# Shaping a minibinder against an FAD dependent oxidoreductase

Our target is an FAD dependent oxidoreductase from Actinomycetes, or possibly one domain of it. The site we are looking at is a short helix and the loops around it.

Here is the target: MVVAFDTTGLQQVDGTTWVHPGSGDRIILNVQDSRLGEEAWLENVPAMRRNLATAYAQMGCLIEAEPVVLGGVRGVCQVVKAPIPNAPSGQVFMANIFLAKADRYVMFGCSAAESGTTGVREALLMAQLGVGAEGWFLPHPYAPEVRGALPFHRGDDPAWDARFPDHPLSRVRNWVRWVLGAATVDPAFAALPDFVPGGGAPRGPSGH

And here is the starting binder, 80 residues long: GKIKIDKEIYEKKRDFLDGIFAVLYETSGAYYEVVDDEDPDYVTIEVNNPVALKAIVKELLKLTDDPELKEFLERVLSQL

The binder's first helix lies across the target helix and reaches the loops on either side, while its second helix meets the target between T117 and L124. Each round makes one or two mutations in the best design so far. All the structures and effects on binding are computed rather than measured, so they may be mistaken.

## Along the first helix and across to the second

We begin with D15R and G19M, both in the binder's first helix. The predicted effect is strongly negative. Binder D15 hydrogen bonds to the backbone of target G132, A133 and E134, and binder G19 just brushes target M126, G132 and A133. With two long side chains there, the model cannot place the binder reliably. Lost hydrogen bonds or crowding could be responsible, and we keep neither mutation.

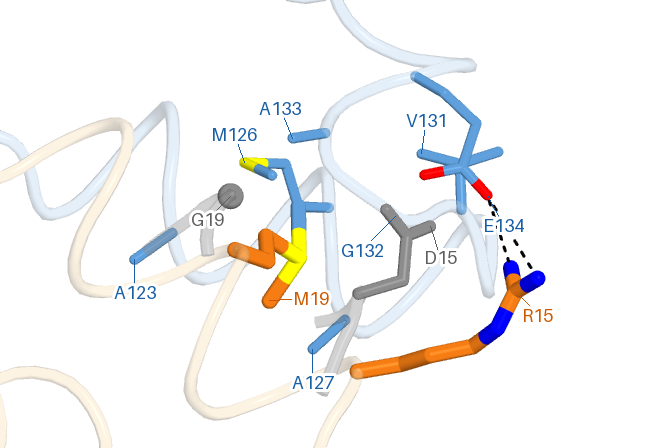
Binder mutations D15R and G19M near target M126 and G132 to E134, with old side chains in gray, new ones in orange and target residues in blue. These views use one predicted model apiece and draw its polar contacts as dashes; the text counts only contacts that most of the models share.

Round two pairs I20K with T27I, and the model finds this design far less likely to bind. Binder I20 originally rests against target A123, while binder T27 hydrogen bonds to target S89, G90 and T118. No dependable pose emerges for the variant. It puts a charge at a nonpolar contact and removes a hydroxyl from a polar one, and either might be costly.

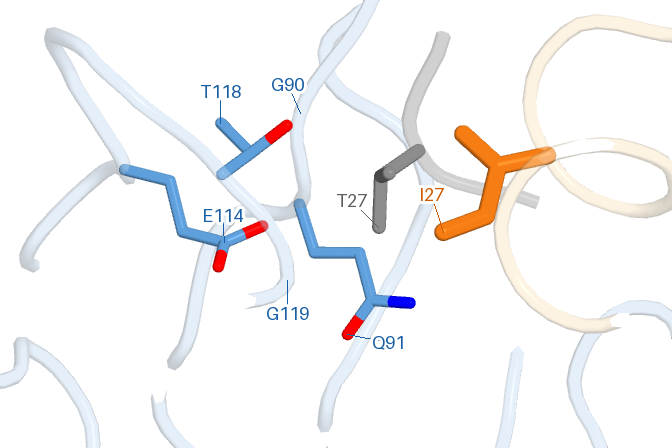
Binder T27I, laid onto the earlier design's pose, near target G90, E114 and T118.

Next come F16E and S28G, with a large negative predicted effect. The ring of binder F16 lies against target M126 and A127, whereas binder S28, in a loop, only grazes target P88 and S89. The variant's placement is uncertain. Glutamate seems a poor partner for that hydrophobic patch, though glycine could also loosen the loop.

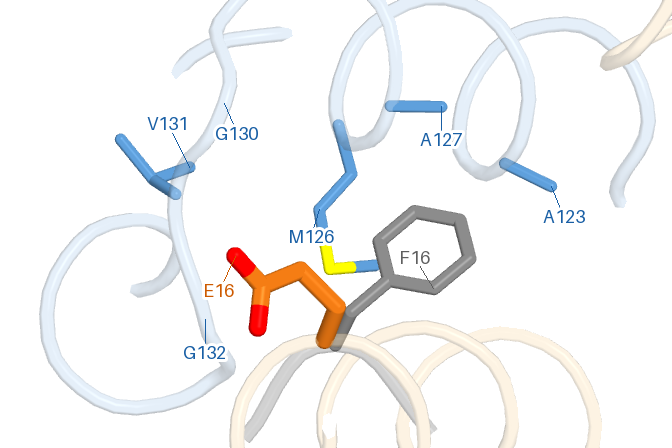
Binder F16E beside target A123, M126 and A127.

In round four, V23A and E59R make binding much less likely, by the model. Binder V23 sits against target G119, E122 and M126, and binder E59, on the second helix, leans on target V120. Alanine may leave a gap, or the charge reversal may be unwelcome. With two changes and no trustworthy pose, we cannot tell.

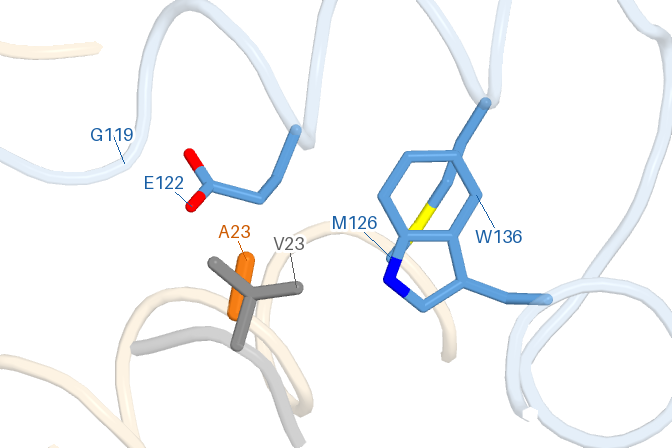
Binder V23A among target G119, E122, M126 and W136.

What about D18I with E26S? The prediction is sharply negative. On the first helix, binder D18 hardly reaches target A133, and binder E26 touches target P151. The model cannot settle on a pose for the variant, and those modest contacts do not explain so large a drop.

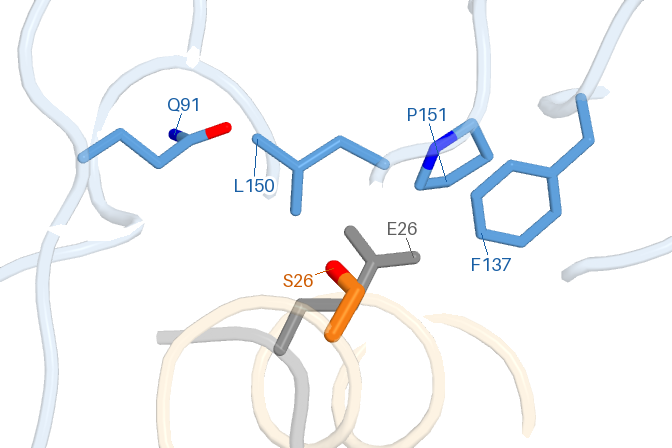
Binder E26S near target Q91, L150 and P151.

Round six tries E26D alone, and the predicted effect is about neutral. The shorter aspartate keeps the charge but gives up the packing against target P151, now only skimming it along with target Q91 and L150. This suggests that glutamate's contact contributes little. The starting design remains the best so far.

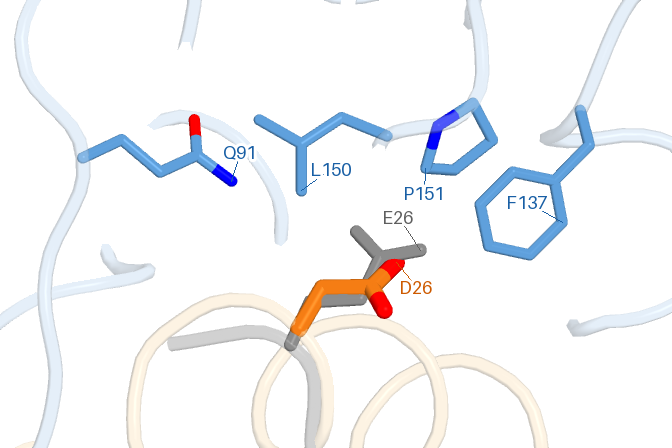
Binder E26D with target Q91, F137, L150 and P151.

## The target helix and the loop that follows it

Round seven brings I20F and I56M, and by the model the pair is less likely to bind. These isoleucines, one from each of the binder's first two helices, converge on target A123, and binder I56 also covers target G119 and V120. Both replacements are hydrophobic, yet the pose becomes uncertain, so shape probably matters as well as greasiness.

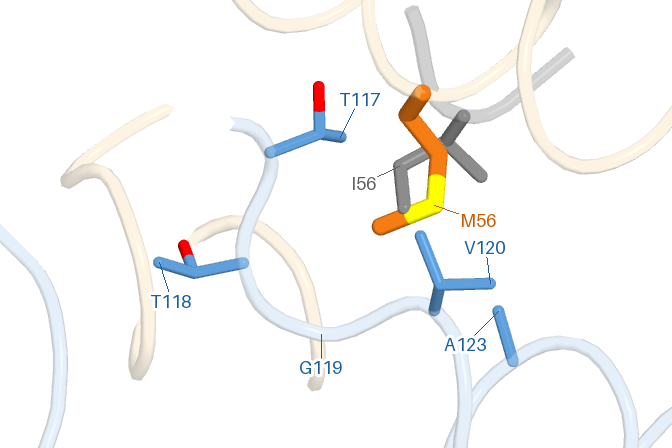
Binder I56M facing target G119, V120 and A123.

Now take D15H by itself. Its predicted effect is heavily negative, and this time we can assign it to one position. Aspartate's compact carboxylate is well suited to accepting hydrogen bonds from backbone amides, such as those along target G132 to E134. Histidine probably cannot reproduce that arrangement, and the model finds no convincing pose for it.

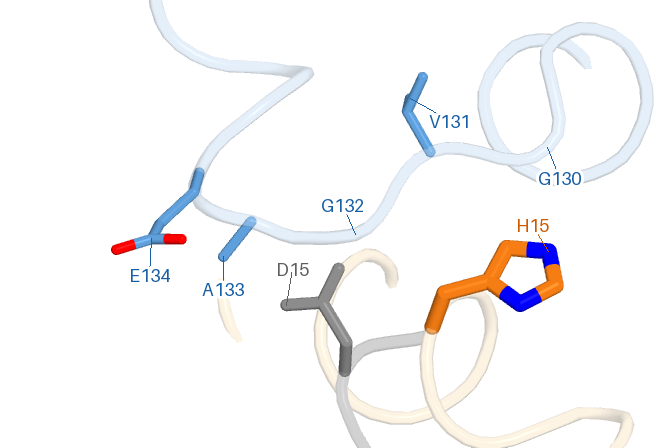
Binder D15H at the target loop from G130 to E134.

With A22L and I56L in round nine, the design is more likely to bind, by the model. Binder A22 touches target F137, and leucine keeps that contact while also reaching target A133. Binder L56 meets target G119, V120 and A123 just as isoleucine does, but with different branching. A backbone hydrogen bond also appears between binder E26 and target G90. Either mutation could be improving the fit, and both go forward in the best design so far.

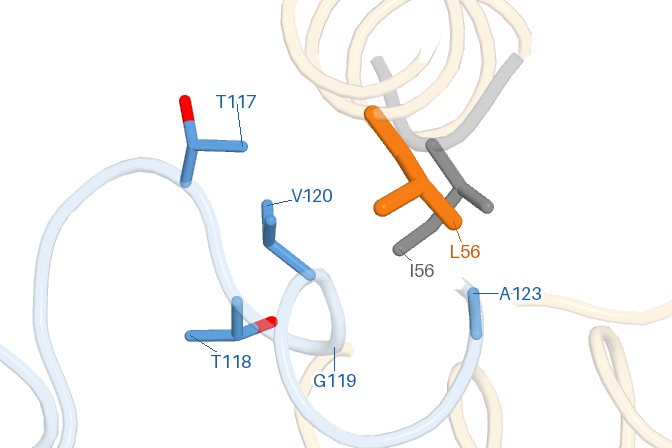
Binder I56L alongside target G119, V120 and A123.

Round ten combines L22A, a return to alanine, with L69F in the third helix. The predicted effect is positive. Binder residue 22 lets go of target A133 but still touches target F137. Binder F69 settles against target A127, which leucine scarcely reaches, and binder I20 gains a contact with target M126. The ring plausibly extends the hydrophobic interface, though we cannot separate its effect from the reversal. We continue from this design, which differs from the start by I56L and L69F.

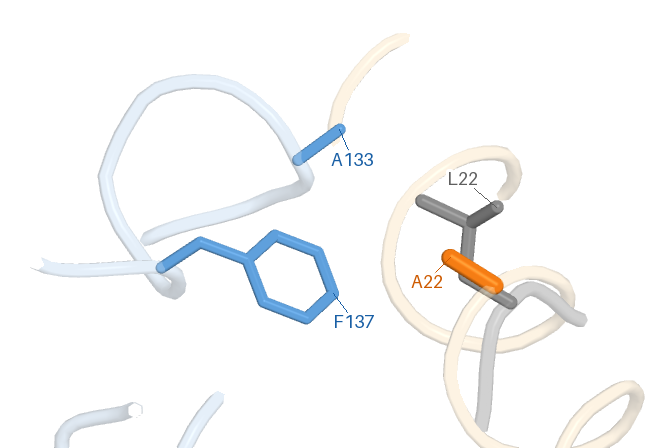
Binder L22A next to target A133 and F137.

Then comes L63Y, on the second helix, which the model makes less likely to bind. Leucine and tyrosine both contact target L124, so the contacts do not explain the difference. Perhaps the larger, more polar ring fits less comfortably. We keep leucine.

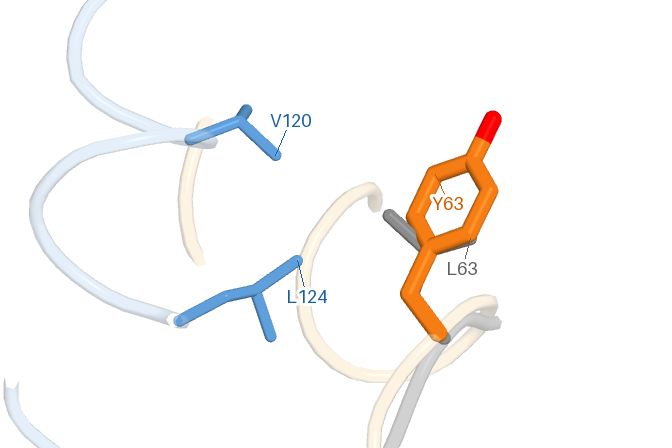
Binder L63Y near target V120 and L124.

In round twelve we try D15R alone, and the predicted effect is strongly negative. Binder D15 sits near the like charge of target E134, so you might expect a positive side chain to help. Instead, the model loses any reliable pose. Together with histidine, this suggests that aspartate's hydrogen bonds to the target backbone outweigh the repulsion.

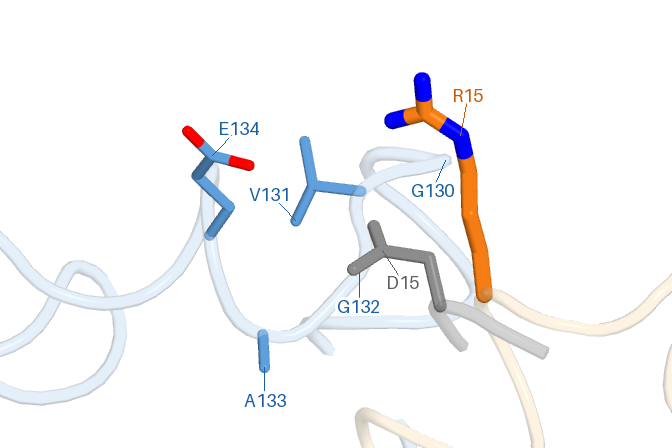
Binder D15R beside target G132, A133 and E134.

## The face of the first helix

Round thirteen is E26I, and by the model the design is far more likely to bind. Going into this round, binder E26 only brushes target G90, Q91 and L150. Isoleucine nestles against target Q91, L150 and P151, and its backbone hydrogen bonds to target G90. This largely nonpolar patch seems to prefer a branched hydrophobic side chain, which would also explain why swapping one acid for another changes little. E26I joins the best design so far.

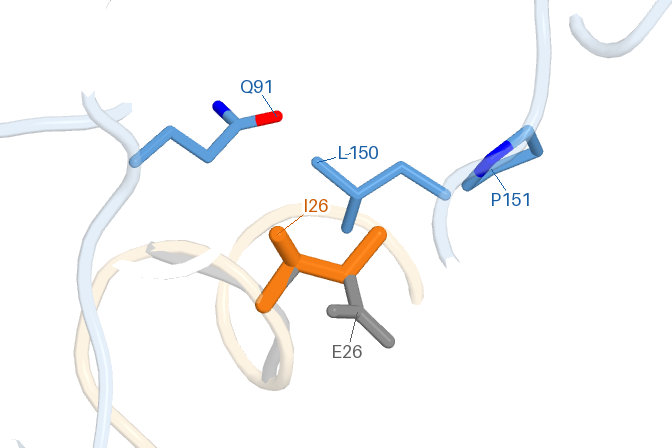
Binder E26I with target Q91, L150 and P151.

Two turns back along the helix we try G19I, which has a large negative predicted effect. Binder G19 makes only glancing contact with target M126, G132 and A133, so it can look like a space to fill. But the isoleucine variant has no dependable pose. Glycine may be what lets the helix approach so closely, a reading consistent with the earlier pair containing G19M.

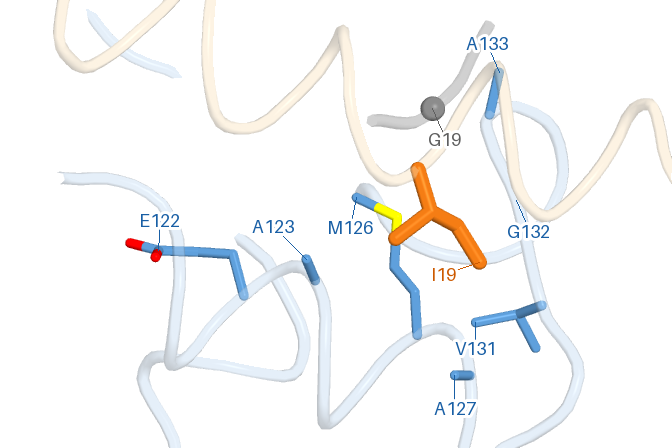
Binder G19I, laid onto the earlier design's pose, near target M126, G132 and A133.

With V23R, binding becomes much less likely, according to the model. Binder V23 lies against target E122 and M126. Arginine could in principle pair with that glutamate, but no credible pose results. The space probably suits a compact nonpolar group, and the earlier pair containing V23A hints that it can also be underfilled. Valine stays.

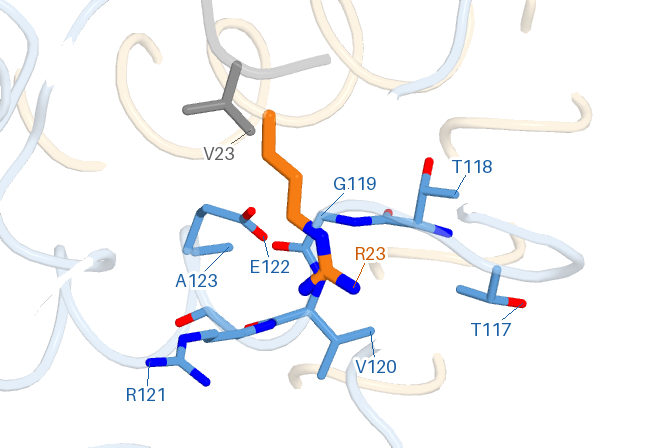
Binder V23R, laid onto the earlier design's pose, beside target G119, E122 and A123.

## The whole interface

The best design overall comes from round thirteen and carries E26I, I56L and L69F. By the model it is far more likely to bind than the start, and its interface is predicted with confidence.

Here is its sequence: GKIKIDKEIYEKKRDFLDGIFAVLYITSGAYYEVVDDEDPDYVTIEVNNPVALKALVKELLKLTDDPEFKEFLERVLSQL

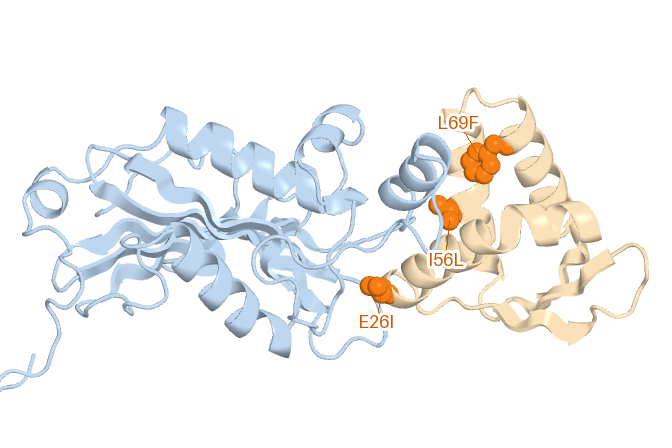
The whole final complex, with the target in pale blue, the binder in pale orange and the side chains from E26I, I56L and L69F as orange spheres.

So what does this target want? On the binder's first helix, the predictions favor aspartate at 15 for the backbone of target G132 to E134, glycine at 19, compact valine at 23 against target M126, and hydrophobic isoleucine at 26 against target L150 and P151. Each has support from a single mutation, as does leucine over tyrosine at binder position 63.

With less certainty, because the changes come in pairs, they favor nonpolar binder residues F16, I20, L56 and F69 around the target helix, and binder T27 hydrogen bonding to target T118. They argue against adding bulk at binder position 19, putting charges into the hydrophobic contacts, and trading a well-fitted side chain for an arginine just because a target glutamate is nearby.